The target is a DUF3211 domain-containing protein from Acidianus.

Target sequence: MIKEELLLYIKEGRKEDFLKKISSILPPSDDVSISLGKMGLYEYVIDRNGFSLIQMAEDEYLPYLSSNEKRIEFHQIPKTLIEKIDYVKVLEQLKSILEQFGGRDKKYSSLAKEVGELIEALRN

Starting nanobody, numbered sequentially along the chain: QVQLVESGGGLVQAGGSLRLSCAASGSTISDAVQGWYRQAPGKQRELVATIFSDGSTDYADSVKGRFTISRDNAKNTVYLQMNSLKPEDTAVYYCRHLSLLPRKYYDYWGQGTQVTVSS

Predicted complex (target, then binder):
């Protein structure tokens, strides 16, 4: 069950395994991601395909909508962002996404319920 | 209150076998996650084997094919069968019981049992 696996990773401090499991649970949609945070012009996100760096570049001619997305590995995420991960906030974002997709596929409703139970257990 | 009582440790020759037991009281093992951990002198505690509530298992690479985690639900007891033991398996072995309820979780550890593998 994913709630037990996620709880084990949290209790072990296994942040890479936790984030990779979150990635594997996310629906395979291009517009679905969870932010891990920003450093300067860089934002670090996870989606179904793993980790990405989004760089907001300033363009002297087109300053409003310039960005690049690059696939990265876990070790390329700044340690300060990894150390500051709020497990409950990540799980809340995951639950919200899964609930959004629950009408399309019942597996996402079941997964959302498991994640919700884990969130409630962690708050106690 | 959950209590975990470990047994089965001891001294064994390299190539030998031991079976560790972890008898649980105060919580049903089939509703929870159990793990075996070990800590060798001068090293950090490491996960050896896990059994989840659905019965699925996972092992550290260093013990795959030699160690087997199992449980007997009637005795509320978790086992670690250790075969083909090596001197490198010498450690204090700990049982862990991690139970997840709707609004809380419990994380319990045994006191440990010594396993010594002589060459």
């Amino acid at each position: 069950m994913i709630k037990e696996e996620l709880l084990l990773y949290i209790k072990e401090g296994r942040k890479e395994d936790f984030l990779k499991k979150i990635s594997s649970i996310l629906p395979p949609s291009d517009d679905v991601s969870i932010s891990l945070g920003k450093m300067g012009l860089y934002e670090y996100v996870i989606d179904r395909n793993g980790f990405s760096l989004i760089q907001m570049a300033e363009d002297e001619y087109l300053p409003y909508l310039s960005s690049n997305e690059k696939r990265i590995e876990f070790h390329q995420i700044p340690k300060t962002l990894i150390e500051k991960i709020d497990y409950v906030k990540v799980l809340e974002q995951l639950k919200s996404i899964l609930e959004q997709f629950g009408g399309r596929d019942k597996k996402y409703s079941s997964l959302a319920k498991e994640v919700g139970e884990l969130i409630e257990a962690l708050r106690n | 209150q959950v209590q975990l009582v470990e047994s089965g440790g001891g001294l064994v020759q390299a190539g030998g076998s031991l079976r560790l037991s972890c008898a649980a009281s105060g919580s049903t093992i089939s509703d929870a996650v159990q793990g075996w951990y070990r800590q060798a002198p001068g090293k950090q505690r490491e996960l050896v084997a896990t059994i989840f509530s659905d019965g699925s298992t996972d092992y550290a690479d260093s013990v795959k094919g030699r160690f087997t985690i199992s449980r007997d639900n009637a005795k509320n007891t978790v086992y670690l069968q250790m075969n083909s033991l090596k001197p490198e398996d010498t450690a204090v072995y700990y049982c862990r019981h991690l139970s997840l309820l709707p609004r809380k979780y419990y994380d319990y550890w045994g006191q440990g049992t010594q396993v010594t593998v002589s060459s």

All structures and binding effects here are computed predictions, not measurements.

If tyrosine is put in place of Pro102 in the nanobody's CDR3, binding is likely to be poorer. Proline only grazes the target's Glu117, Glu120 and Ala121, and tyrosine finds no steady partner. Nearby binder residues gain contacts, but its Phe52 loses target Glu4, so the cost may be indirect.

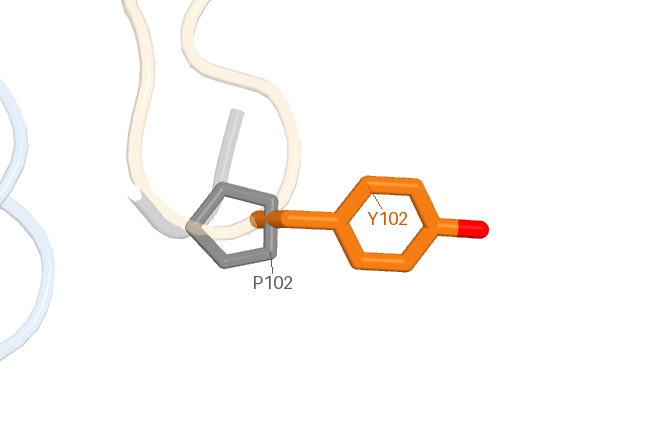
Tyrosine in place of Pro102, with no target residue near enough to draw; in close-ups, old side chains are gray, new ones orange and target residues blue. Throughout, dashed lines are the polar contacts of just the one model drawn; some don't hold up in repeat predictions, and the text doesn't count them.

Isoleucine in place of Ser53 in CDR2 is predicted to destabilize the complex severely. Serine hydrogen-bonds to target Glu4 through both backbone and side chain, while this candidate has no reliable binding pose. A bulky, branched group without a hydroxyl probably suits that carboxylate badly.

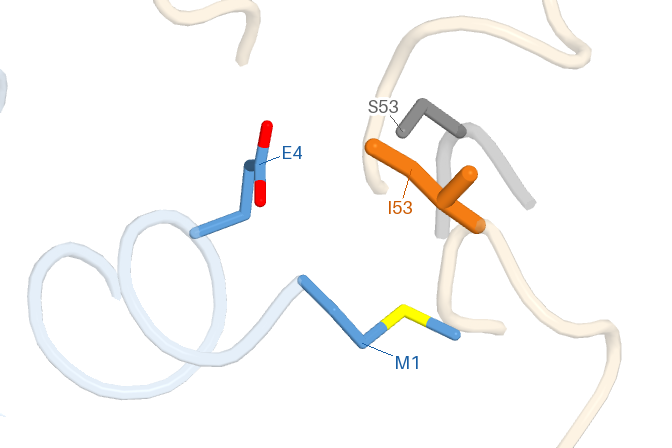
Isoleucine in place of Ser53, with target Met1 and Glu4.

With the working design, still the starting sequence, as baseline, proline in place of Ser53 lowers predicted affinity. Proline rests against target Glu4 but has neither a hydroxyl nor a backbone NH to donate. Both hydrogen bonds disappear, which likely explains the loss.

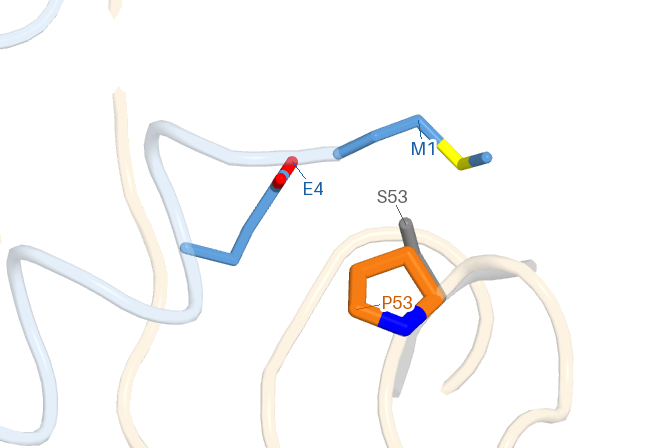
Proline in place of Ser53, with target Met1 and Glu4.

If alanine goes in place of Val33 in CDR1, binding is likely to weaken. Both residues touch target Glu4, but alanine's lone methyl presumably covers less of it.

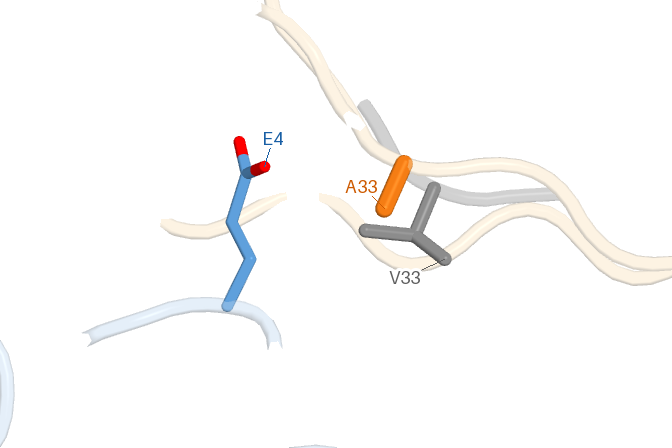
Alanine in place of Val33, with target Glu4.

Methionine in place of Leu98 in CDR3 destabilizes the modelled complex. Leucine lies against the target's Leu7 and Leu8, whereas methionine keeps only Leu8. Binder Asp107 also loses its packing and salt bridge with target Lys11. Leucine's shape seems to matter here as well as its hydrophobicity.

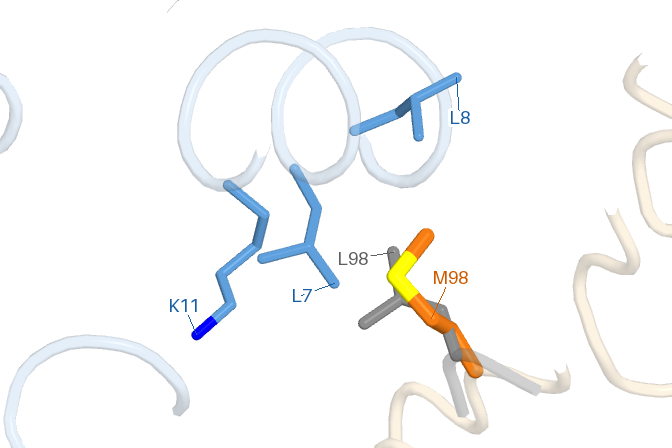
Methionine in place of Leu98, with target Leu7, Leu8 and Lys11.

Against the working design, threonine in place of Lys104 in CDR3 keeps predicted affinity near baseline. Each merely brushes the target's Ala121 and Asn124, so the positive charge apparently contributes little.

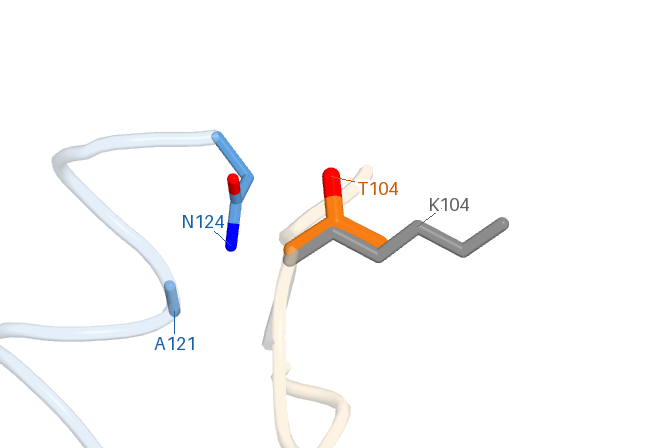
Threonine in place of Lys104, with target Ala121 and Asn124.

With glutamine in place of Tyr105 in CDR3, binding is expected to be poorer. Glutamine preserves the hydrogen bond to target Lys11 but gives up tyrosine's packing against Leu7, Lys11 and Leu122. Although binder Leu100 picks up target Ala121, the result suggests that nonpolar contact is what position 105 chiefly supplies.

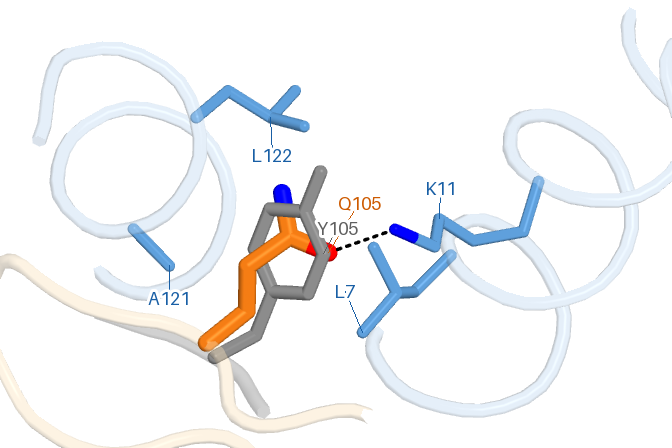
Glutamine in place of Tyr105, with target Leu7, Lys11, Ala121 and Leu122.

Phenylalanine in place of Lys104 leaves the complex's predicted stability essentially unchanged. The ring settles against target Asn124, which lysine hardly reaches, but a hydrophobic group probably gains little from this polar residue at the chain's end.

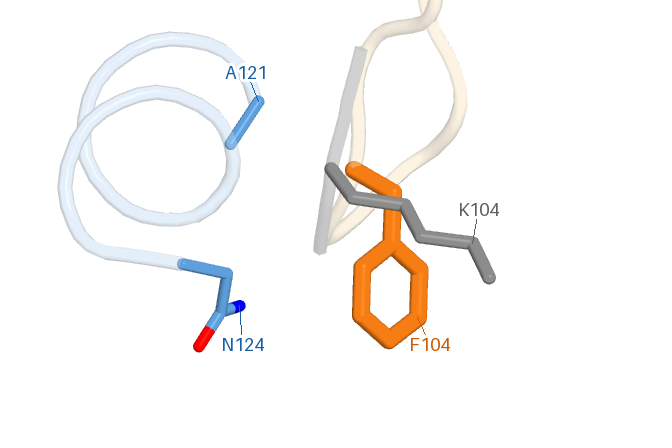
Phenylalanine in place of Lys104, with target Ala121 and Asn124.

The next candidate combines threonine in place of Phe52 in CDR2 with isoleucine in place of Arg96 and phenylalanine in place of Pro102 in CDR3. Predicted affinity falls below that of the working design. Phe52 spans the target's Glu4, Glu5 and Leu8, while threonine reaches only Glu4. Ile96 forfeits the salt bridge to target Glu12, Phe102 makes no steady contact, and binder Tyr105 loses its hydrogen bond to target Lys11. The binder's Leu47 and Thr50 now touch target Leu8, and its Asp58 pairs with target Arg14, evidently without compensating. No single replacement can be assigned the loss.

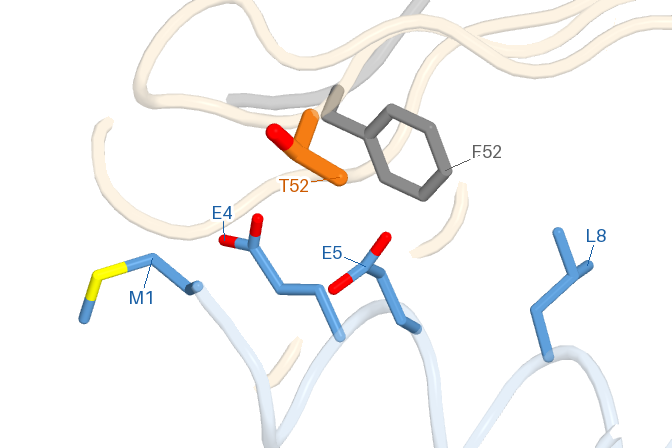
Threonine in place of Phe52, with target Met1, Glu4, Glu5 and Leu8.

If valine is put in place of Ser53, binding is likely to be much poorer. As with isoleucine, no dependable pose emerges. Every replacement tried here removes the hydroxyl that bonds to target Glu4, and branching close to the backbone may add crowding.

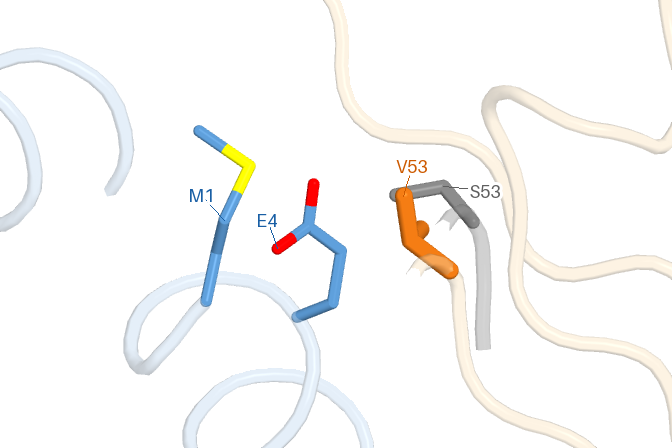
Valine in place of Ser53, with target Met1 and Glu4.

Isoleucine in place of Leu100 in CDR3 is predicted to stabilize the complex. It retains leucine's contacts with the target's Lys3 and Leu7 and also reaches Glu4 in this model. Moving the branch while keeping size and hydrophobicity plausibly gives a closer fit against the helix. This candidate becomes the working design.

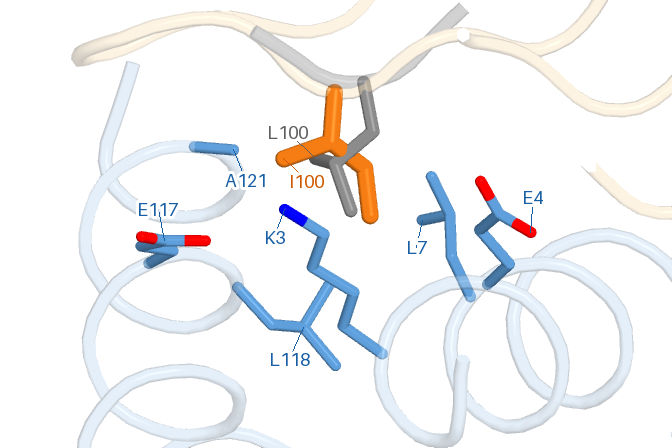
Isoleucine in place of Leu100, with target Lys3, Glu4, Leu7, Glu117, Leu118 and Ala121.

Relative to that new baseline, glycine in place of Arg103 in CDR3 holds predicted affinity about level. Arginine here only skims the target's Glu120, Ala121 and Asn124, while glycine hydrogen-bonds to Asn124 through its backbone. The long side chain appears dispensable, but the working design stays as it is.

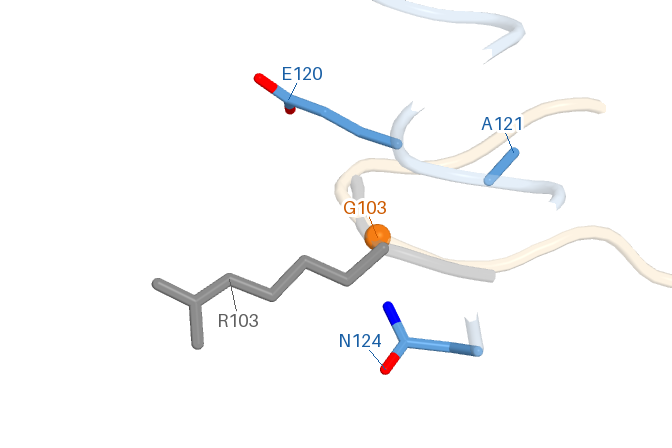
Glycine in place of Arg103, with target Glu120, Ala121 and Asn124.

If valine in place of Ile29 in CDR1, glycine in place of Arg103 and isoleucine in place of Tyr105 are introduced together, binding is likely to be better. Position 29 has no steady target contact before or after, and Gly103 again bonds to target Asn124. Ile105 gives up tyrosine's packing and hydrogen bond with target Lys11 but keeps Leu7, Ala121 and Leu122. Meanwhile, binder Leu98 gains target Lys11, and framework Leu47 gains target Leu8.

Unlike glutamine, isoleucine preserves the nonpolar contacts at 105, which may allow snugger packing around it. Glycine alone made little difference, but the other two replacements are not tested singly, so the credit belongs to the combination. All three enter the working design.

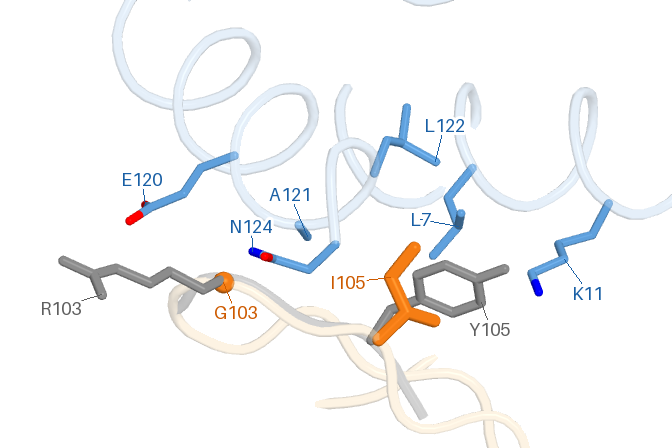
Isoleucine in place of Tyr105 and glycine in place of Arg103, with target Leu7, Lys11, Glu120, Ala121, Leu122 and Asn124.

Methionine in place of Arg96, methionine in place of Ile105 and tyrosine in place of Asp107, all in CDR3, together destabilize the modelled complex greatly. Met96 removes a positive charge close to target Lys11, but also the salt bridge to Glu12. Tyr107 still touches Lys11 but cannot replace aspartate's salt bridge with it. Met105 keeps isoleucine's contacts and adds Lys11. Elsewhere, binder Leu47 gains target Glu12, binder Leu98 loses Lys11, and binder Asp54 loses its hydrogen bond to the backbone of target Met1. Breaking both charge pairs is a plausible cause, though the replacements are not separated.

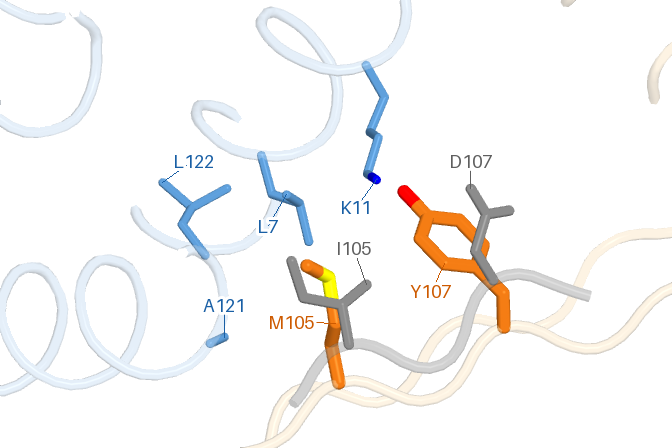
Methionine in place of Ile105 and tyrosine in place of Asp107, with target Leu7, Lys11, Ala121 and Leu122.

Compared with the working design, proline in place of Leu98 sharply lowers predicted affinity. Leucine sits against the target's Leu8 and Lys11, whereas the proline candidate yields no trustworthy pose. Proline probably both removes that packing and distorts the base of CDR3.

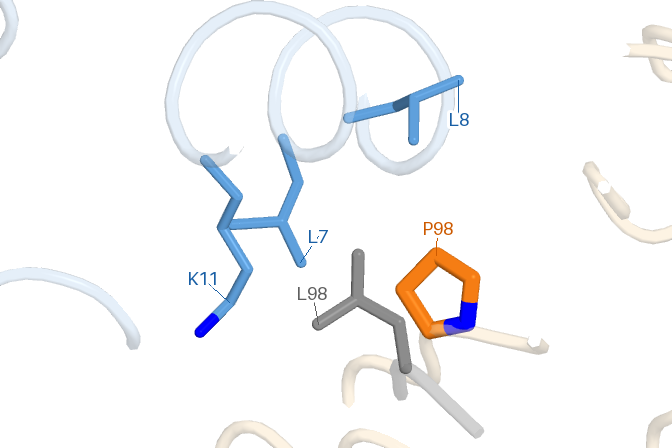
Proline in place of Leu98, with target Leu7, Leu8 and Lys11.

If phenylalanine is put in place of Lys104 in the current working design, binding is likely to be comparable. Lysine grazes target Ala121, and the ring only brushes Ala121 and Asn124, again suggesting a peripheral position.

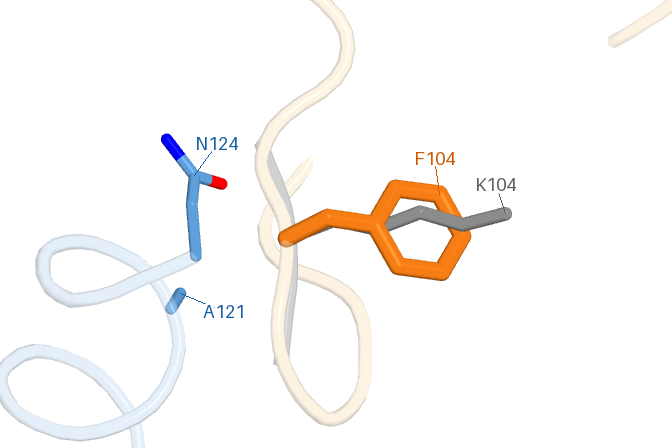
Phenylalanine in place of Lys104, with target Ala121 and Asn124.

Asparagine in place of Pro102 leaves the modelled complex about as stable as before. Where proline has no steady contact, asparagine makes a backbone hydrogen bond to target Glu117. The binder also gains hydrogen bonds from Ser53 to target Met1 and from Ile100 to target Lys3, plus a salt bridge from Asp58 to target Arg14. However, its Leu47 loses target Leu8, Phe52 loses target Glu4, and Ser53 loses its backbone bond to Glu4. These shifts seem to cancel, and the replacement is not kept.

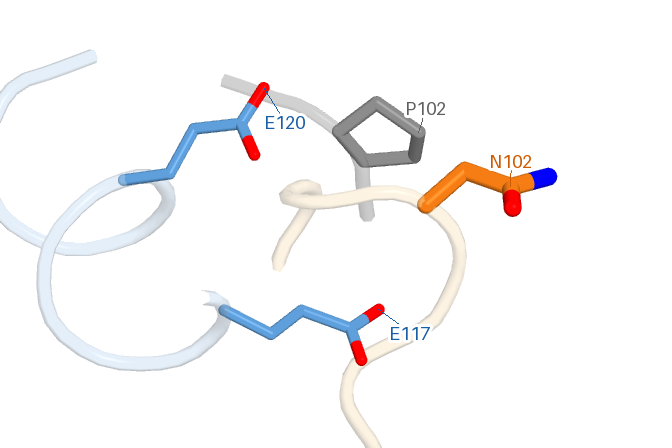
Asparagine in place of Pro102, with target Glu117 and Glu120.

The best design overall carries Val29, Ile100, Gly103 and Ile105. It has a confidently modelled interface and is predicted to bind far better than the starting nanobody.

Final sequence: QVQLVESGGGLVQAGGSLRLSCAASGSTVSDAVQGWYRQAPGKQRELVATIFSDGSTDYADSVKGRFTISRDNAKNTVYLQMNSLKPEDTAVYYCRHLSILPGKIYDYWGQGTQVTVSS

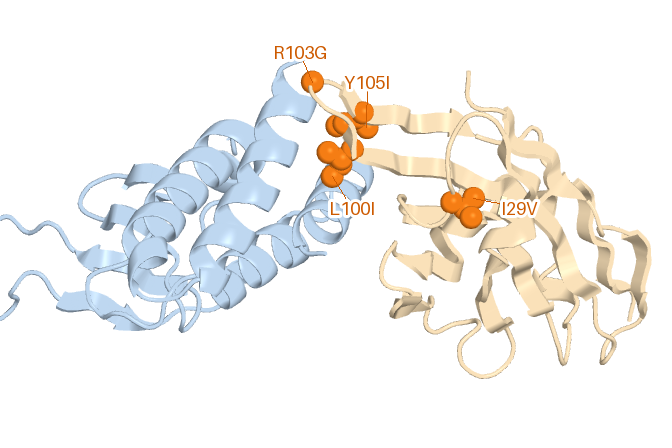
The final complex, with the target pale blue, the binder pale orange and side chains that differ from the start as orange spheres.

The predictions favor a binder that covers the target's Leu7, Leu8, Ala121 and Leu122 with well-fitted nonpolar side chains. That means leucine at binder position 98, isoleucine at 100 and a hydrophobic residue such as isoleucine at 105, supported by Phe52 and Leu47 against Leu8.

Around this patch, they favor partners for the target's charged residues. Target Glu4 takes hydrogen bonds from binder Ser53 and packing from Val33. Target Glu12 pairs with binder Arg96 and hydrogen-bonds to Tyr37, while target Lys11 pairs with binder Asp107. Binder positions 103 and 104 tolerate quite different side chains, and 102 accepts asparagine.

The predictions argue against nonpolar residues at 53, alanine at 33, methionine or proline at 98, tyrosine at 102 and glutamine at 105. They also caution against losing the salt bridges or the ring at 52, though that evidence comes from combined replacements.